Side-chain replacements in a nanobody against a helix-turn-helix regulator

The target is a helix-turn-helix transcriptional regulator from Actinomycetes, possibly just one domain of the full protein. The site of interest covers parts of two helices, the adjoining loops and a short stretch of strand.

Target sequence: MADEEAPWTVVEVARRLGVTEATVRSYRWRGVLPPASYIGRTPVWDPSIIEEWIRSRPGRGAGGGPKRRG

Starting nanobody (VHH): QVQLQESGGGLVQAGGSLRLSCTTSGLTSSFYLVSWFRQAPGEEREFVGAIDLSTDETDYADSVKGRFTISRDNAKNTFYLQMNSLKTEDTAVYYCAATERGRGGYSGNIYYWGQGTQVTVSS

This is the structural model for those sequences.
């Protein structure tokens, strides 16, 4: 009996992370978050993908980091 | 294998316009963003704007909204940063970057950077 979780918008991601929606948009556009999917023009994320990203983040070379290859 | 090369920088008068190019090679389907950043002397690298490779949606830092526009030409594998109404505060080295989703999609994105092009805005 698994619930089908609705995808999260910027609002739900912000609430989960404890940050503002503006911060979530910054994370998205800086390439910090996993790639979004879309419902129409609205970016959405699978909650399980966000939860895994939370567990694996800090120090992963997000936004402005050095080149992966020289 | 992945390469990004910026060009089009130079000296321009305040109020003027300049278009930067980012010519890319090796961007596979796992890439999802191309972004522009800039760095002024003694400052940290600052986000300027980005384009989503699947939707062509764009977004910009508040400091450049309404003045800067990102576009792409897929036939030339090139992304553009059109900079209008330039201010002396826009003086910086401009970098393009491409973002590849990491292994497993959740473990961290991988960033590839160009070498940068200097933009100098004189008053």
């Amino acid at each position: 009996m698994a619930d089908e979780e609705a995808p999260w918008t910027v609002v739900e991601v912000a609430r989960r992370l404890g940050v503002t929606e503006a911060t979530v948009r910054s994370y998205r556009w800086r390439g910090v978050l996993p790639p979004a999917s879309y419902i129409g023009r609205t970016p959405v994320w699978d909650p399980s993908i966000i939860e895994e990203w939370i567990r694996s983040r800090p120090g992963r070379g997000a936004g402005g980091g050095p080149k992966r290859r020289g | 294998q992945v390469q990004l090369q910026e060009s089009g920088g130079g000296l321009v008068q305040a109020g003027g316009s300049l278009r930067l190019s980012c010519t890319t090679s090796g961007l596979t389907s796992s890439f999802y963003l191309v972004s522009w950043f800039r760095q002024a002397p003694g400052e940290e690298r600052e986000f300027v704007g980005a384009i989503d490779l699947s939707t062509d949606e764009t977004d910009y830092a508040d400091s450049v909204k309404g003045r800067f526009t990102i576009s792409r030409d897929n036939a030339k594998n090139t992304f553009y940063l059109q900079m209008n109404s330039l201010k002396t505060e826009d003086t910086a080295v401009y970098y393009c970057a491409a973002t590849e989703r990491g292994r497993g999609g959740y473990s961290g994105n991988i960033y590839y950077w160009g070498q940068g092009t200097q933009v100098t805005v004189s008053s």

All structures and binding effects described here are computed, and none has been measured. Residues are numbered sequentially along each chain, not by an antibody scheme. Each design is built on, and compared with, the best one so far, called the template. The first template is the starting nanobody, which has no reliable placement on the target.

The first design is Ile51Trp/Asn109Met, in CDR2 and CDR3, where neither old residue has contacts that can be trusted. It is inferior by the score and is set aside. Its placement is also uncertain, so contacts cannot explain the drop.

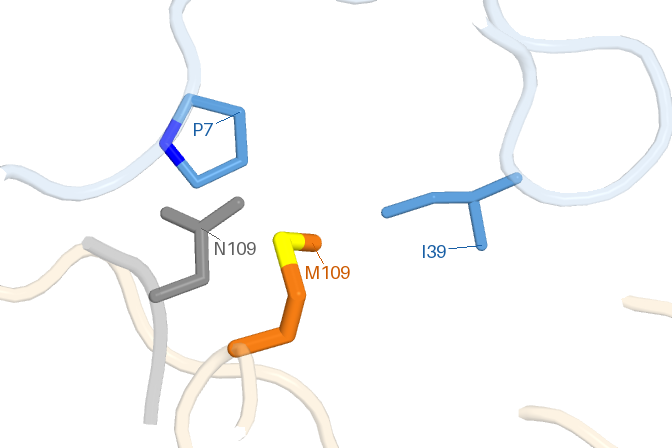
Asn109Met near target Pro7 and Ile39, with the old binder overlaid on the new pose, the old side chain in gray, the new one in orange and target residues in blue. Here and below, any dashes link polar atoms that lie close in one sampled model; the discussion ignores those that don't recur across predictions.

Leu33Ile/Thr55Ser/Asp56Gly/Ser107Glu changes all three CDRs, again at positions without assignable contacts. The modelled interaction gets weaker. No dependable binding mode appears, and none of the four replacements can be singled out.

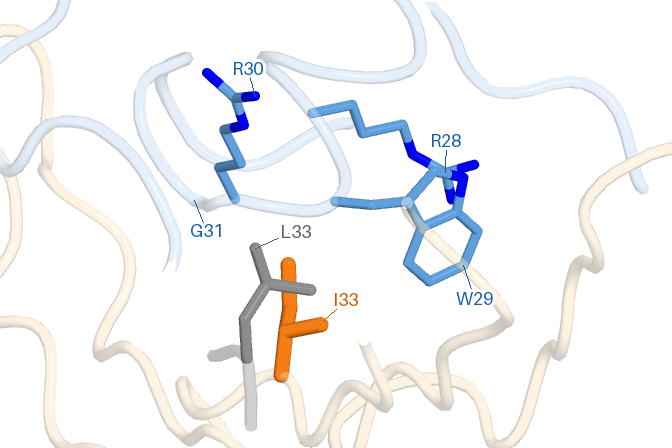
Binder Leu33Ile beside target Arg28, Trp29, Arg30 and Gly31.

Gly108Pro replaces a CDR3 glycine that has no established partner. This design is far superior by the score and becomes the template. The nanobody now has a definite position, with Pro108 resting against target Ser56. Glycine allows many backbone shapes and proline very few, so the likely benefit is a loop held in a shape that suits the site, in addition to the contact itself.

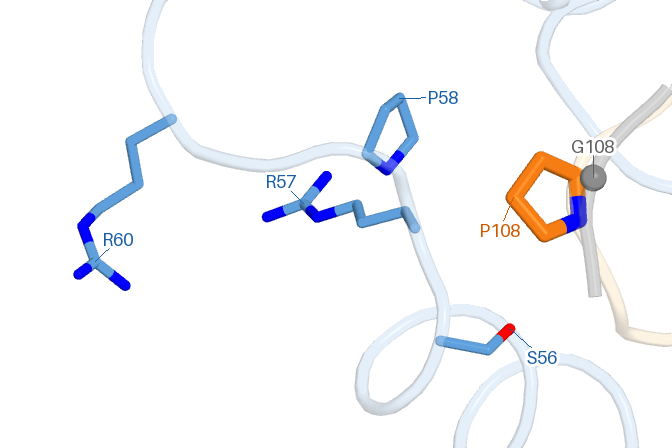
Gly108Pro with target Ser56, Arg57, Pro58 and Arg60.

Ser54Tyr/Glu57Tyr puts two aromatic rings into CDR2. In the template, Ser54 grazes target Tyr38, while Glu57 forms a salt bridge with target Arg28 and lies against target Trp29. The modelled interaction gets much weaker, and the placement becomes uncertain again. Trading an acid for a bulky neutral ring beside an arginine is a plausible cause, though this pair does not separate the two replacements.

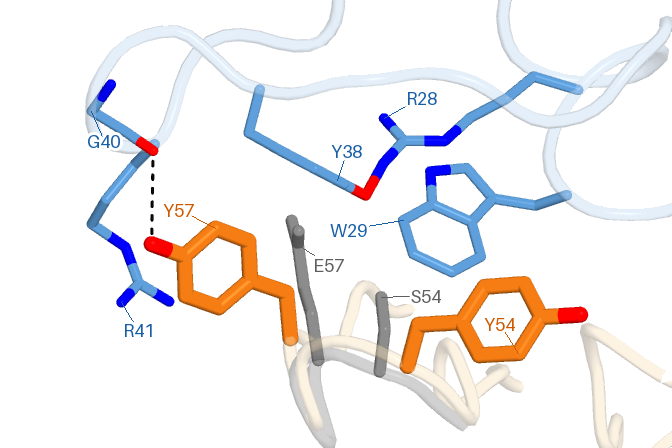
Ser54Tyr/Glu57Tyr among target Arg28, Trp29, Tyr38, Gly40 and Arg41.

Next comes Tyr32Phe/Asp52Ser/Ile110Lys/Tyr111Lys. Binder Tyr32 hydrogen-bonds to the backbone of target Leu33 and leans on target Pro35. Binder Asp52 sits against target Trp29 and hydrogen-bonds to target Tyr38. In CDR3, Ile110 has no lasting contact, while Tyr111 hydrogen-bonds to the backbone of target Arg30 and Gly31. By the score, the result is far inferior, with no reliable pose. Several hydrogen bonds are at risk together, and two added lysines may suit this arginine-rich surface poorly, but the blame cannot be divided.

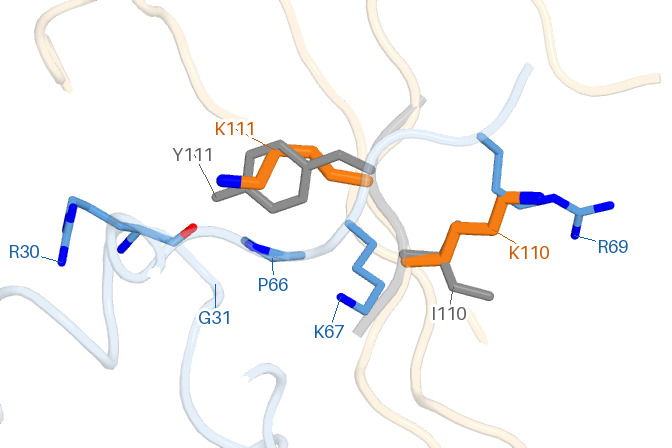
Ile110Lys/Tyr111Lys overlaid on the template's pose, near target Arg30, Gly31, Pro66, Lys67 and Arg69.

Asp52Leu changes only the binder aspartate that contacts target Trp29 and Tyr38. The modelled interaction becomes far weaker, and the nanobody no longer settles in one place. Leucine is roughly similar in shape but has no charge and no side-chain hydrogen bonding, which suggests that the carboxylate is what matters here.

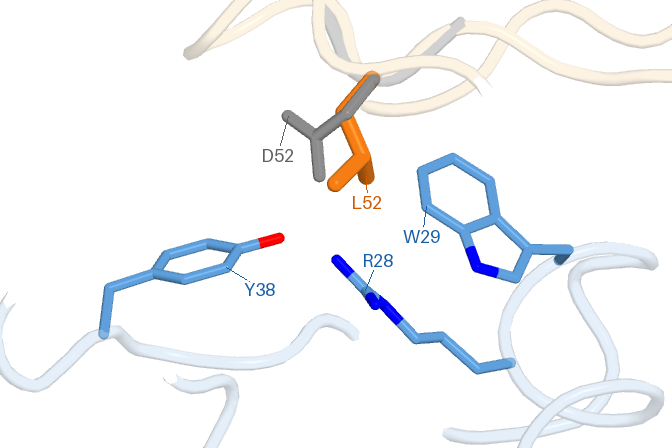
Asp52Leu overlaid on the template's pose, with target Arg28, Trp29 and Tyr38.

Tyr32Gly/Leu33Tyr alters neighbors in CDR1. Tyr32 contacts the target loop at Leu33 and Pro35, and the binder's own Leu33 rests on target Trp29. The design is far inferior by the score and cannot be placed with confidence. Glycine removes the ring that covers the target proline, and the new tyrosine may crowd the tryptophan. Either could account for the loss.

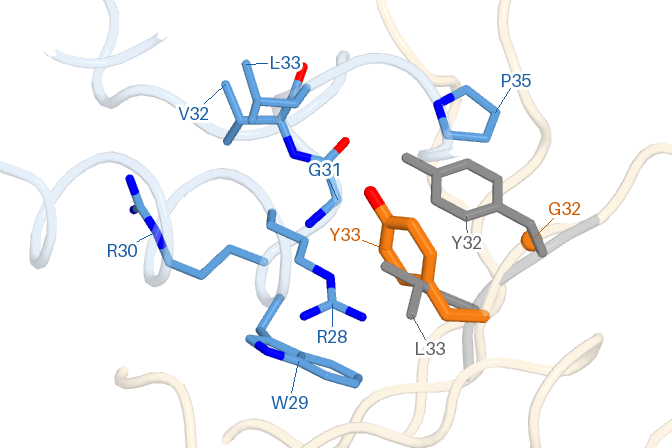
Tyr32Gly/Leu33Tyr overlaid on the template's pose, with target Arg28 through Leu33 and Pro35.

Gly105Lys adds a long, charged side chain where the CDR3 glycine only brushes target Pro34 and Ile49. The modelled interaction is essentially unchanged, so the template stays. Lys105 lies against target Ile49, and binder Asp52 gains a salt bridge with target Arg28. Meanwhile, binder Tyr106 picks up target Ser48 but loses its contact with target Trp53 and its backbone hydrogen bond to target Ser56. The gains and losses appear to cancel.

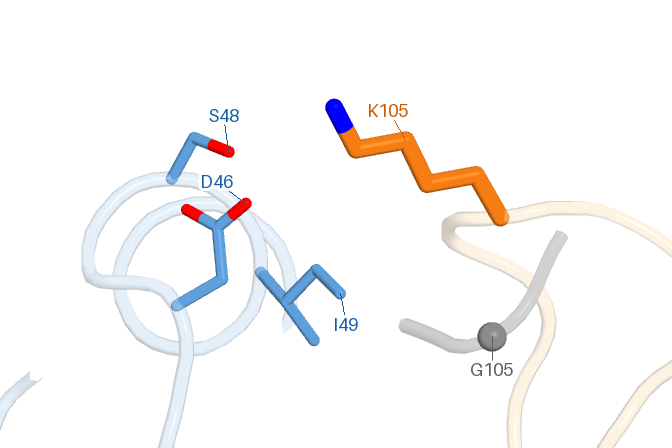
Gly105Lys beside target Asp46, Ser48 and Ile49.

In Thr55Ile/Ser107His, the old threonine touches target Tyr38 and the old serine just reaches target Ser56. The modelled interaction gets stronger, and both replacements are carried forward. Ile55 keeps the Tyr38 contact and adds a backbone hydrogen bond to target Arg41. Binder Glu57 gains a salt bridge to that arginine while leaving target Trp29. His107 only skims target Trp53 and Ser56. The contacts point toward CDR2, where a hydrophobic side chain should suit the tyrosine ring, but neither replacement is tested alone.

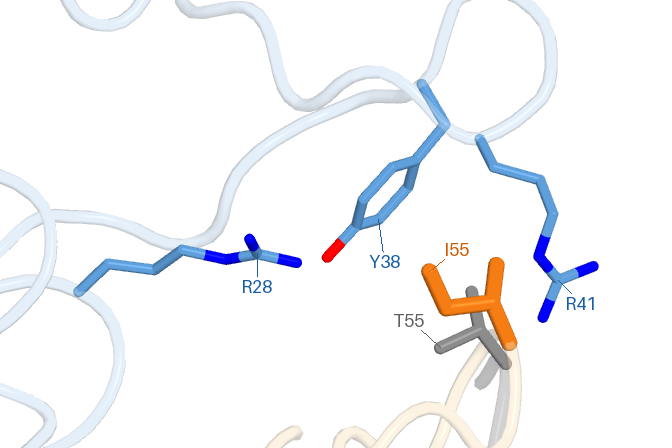
Thr55Ile with target Arg28, Tyr38 and Arg41.

Ile51Thr/Ile110Val/Tyr111Asp/Tyr112His mostly concerns the end of CDR3. Binder Ile51 has only marginal contact with target Trp29, and binder Ile110 and Tyr112 now lie against target Arg69. Between them, Tyr111 hydrogen-bonds to the target backbone at Arg30, Gly31 and Lys67, the last through its own backbone, and touches target Pro66. This combination is far inferior by the score and has no trustworthy pose. Exchanging the well-connected ring at 111 for a short acid is a reasonable suspect, although the other three may contribute.

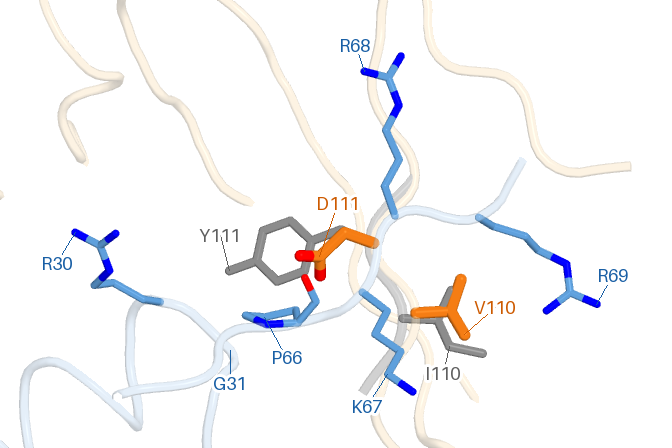
Ile110Val/Tyr111Asp overlaid on the template's pose, with target Arg30, Gly31 and Pro66 through Arg69.

Ser54Arg/Thr99Ile enlarges two binder residues that scarcely reach target Tyr38 and Gly31, respectively. It proves superior by the score and is the new template. Arg54 hydrogen-bonds to the backbone of target Ala36, and Ile99 fits against target Gly31. Both larger side chains seem to close small gaps, though their separate shares are unknown.

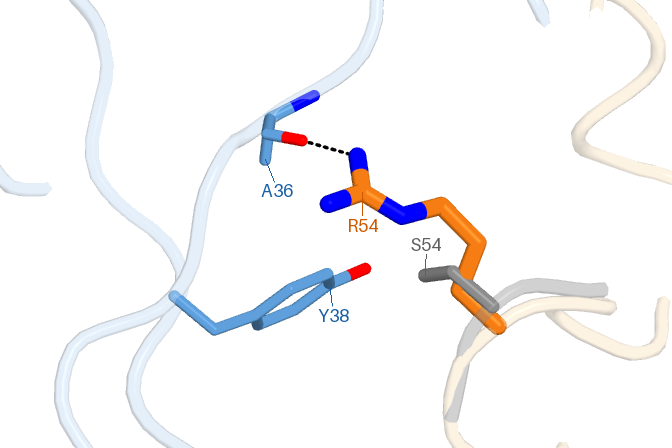
Ser54Arg with target Ala36 and Tyr38.

Ser35Leu enlarges another small binder residue, one in faint contact with target Trp29. The modelled interaction gets much weaker. Leu35 meets target Arg30, but the nanobody shifts and its Tyr111 loses the hydrogen bond to the backbone of target Gly31. There is probably too little room for leucine, so the new contact comes at the expense of the overall fit.

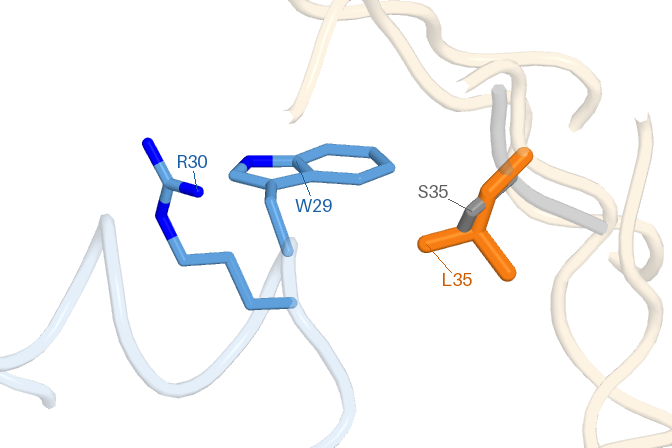
Ser35Leu next to target Trp29 and Arg30.

Tyr32Phe/Glu57Asp/Asn109Pro/Tyr111His changes four binder residues with polar contacts. Glu57 pairs with target Arg41, and the others hydrogen-bond to the target backbone: Tyr32 at Leu33, Asn109 at Gly31 and Leu33, and Tyr111 at Arg30 and Gly31. The modelled interaction gets stronger, and all four enter the template.

Phe32 keeps a ring on target Pro35, Asp57 lies against target Trp29, and Pro109 spreads over target Gly31, Val32 and Leu33. His111 retains the hydrogen bond and packing at target Gly31, while binder Tyr106 loses touch with target Trp53. A stiffer CDR3 in close contact with the target loop may outweigh the lost polar contacts, but no single replacement can be credited. The result also suggests that Tyr32Phe is not the main problem in the earlier design containing it.

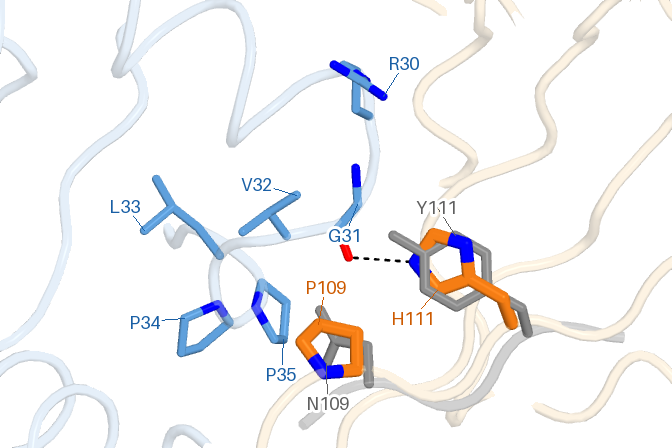
Asn109Pro/Tyr111His along target Arg30 through Pro35.

Ile51Pro puts a proline into CDR2, at a residue that hardly contacts target Trp29. The design is far inferior by the score, and its placement is unreliable. So slight a contact does not explain this. Position 51 normally lies in a nanobody strand with its side chain facing inward, so proline may distort the support for neighboring Asp52.

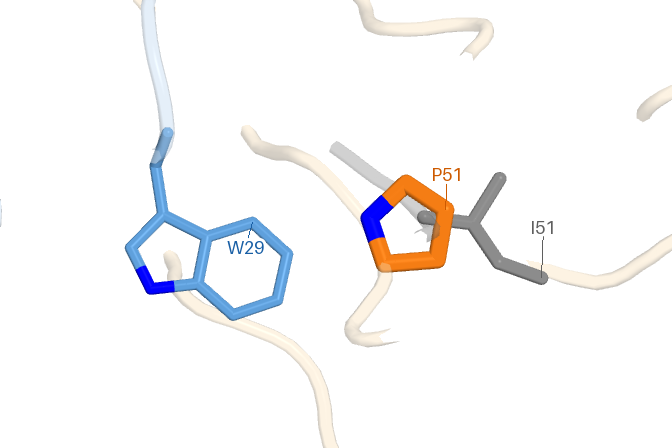
Ile51Pro overlaid on the template's pose, near target Trp29.

Ile99Tyr/Tyr106Lys changes two CDR3 residues. In this template Ile99 only grazes target Gly31, whereas Tyr106 rests on target Ile49 and Glu52 and makes a backbone hydrogen bond to target Ser56. A much weaker modelled interaction results. The nanobody moves, Tyr99 lands on target Ile39, and Lys106 finds no steady partner. Binder Arg54 loses its bond to target Ala36, and binder Pro109 and His111 no longer pack against target Gly31. Loss of the ring at 106, extra bulk at 99, or both could drive the shift.

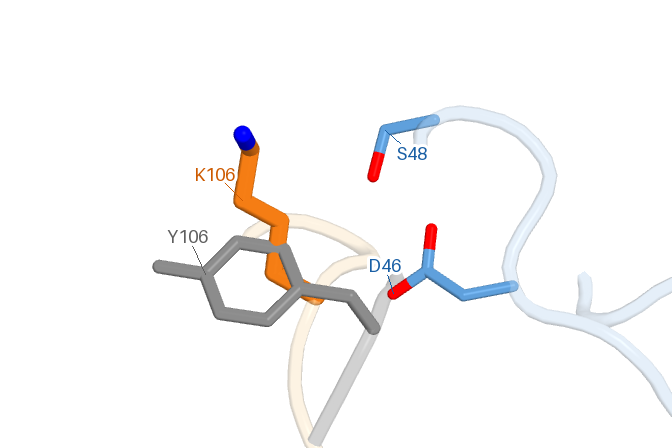
Tyr106Lys near target Asp46 and Ser48, with the old binder overlaid on the new pose.

Arg54Tyr/His107Tyr replaces the arginine bonded to the backbone of target Ala36 and the histidine that skims target Trp53 and Ser56. By the score it is about level with the template, which is kept. Tyr54 contacts target Tyr38, Tyr107 contacts target Ser56, and binder Phe32 gains target Pro34. New packing seems to offset the lost hydrogen bond. Since tyrosine is tolerated at 54 here, Glu57Tyr becomes the likelier culprit in Ser54Tyr/Glu57Tyr, although the templates differ.

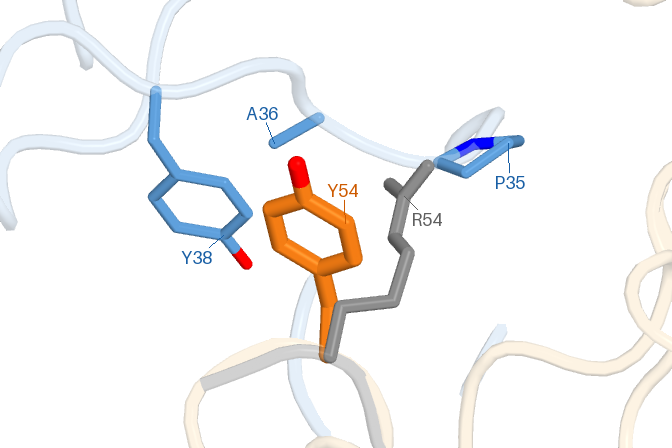
Arg54Tyr with target Pro35, Ala36 and Tyr38.

The best design overall carries Tyr32Phe/Ser54Arg/Thr55Ile/Glu57Asp/Thr99Ile/Ser107His/Gly108Pro/Asn109Pro/Tyr111His. It is far superior to the start by the score and has a confidently predicted interface.

Its sequence: QVQLQESGGGLVQAGGSLRLSCTTSGLTSSFFLVSWFRQAPGEEREFVGAIDLRIDDTDYADSVKGRFTISRDNAKNTFYLQMNSLKTEDTAVYYCAAIERGRGGYHPPIHYWGQGTQVTVSS

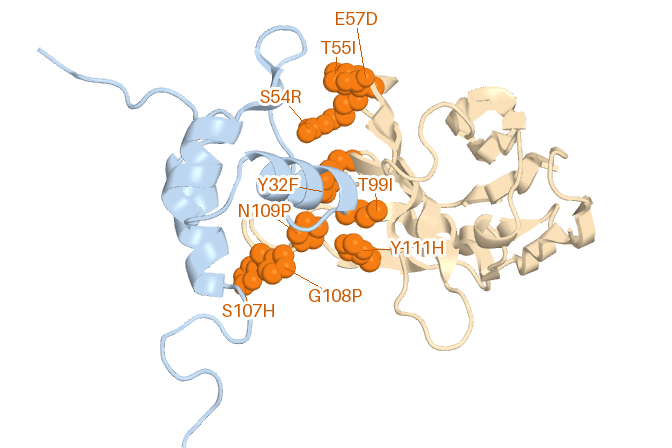
The whole final complex, with the target in pale blue, the binder in pale orange and side chains that differ from the start as orange spheres.

The predictions favor a binder that surrounds target Trp29, here using Leu33, framework Phe47, Ala50, Asp52, Asp57 and Asp59. Aspartate at 52 has the clearest support, since it also pairs with target Arg28 and hydrogen-bonds to target Tyr38. Nearby in CDR2, the favored designs have an acid at 57 and a hydrophobic residue at 55 against target Tyr38, while 54 can accommodate arginine or tyrosine.

In CDR3, they favor proline at 108, the only replacement that gives a large predicted gain on its own. With less direct evidence, they also favor Pro109 and a hydrogen-bonding ring at 111 against the target loop around Gly31, tyrosine at 106 on the target helix bearing Ile49 and Glu52, and an aromatic ring at CDR1 position 32 over target Pro35. They disfavor leucine at binder positions 35 and 52 and proline at 51. Judging only from combined replacements, it is also best to avoid glycine at binder position 32, tyrosine at 57, lysine at 106, and lysine or aspartate at 111.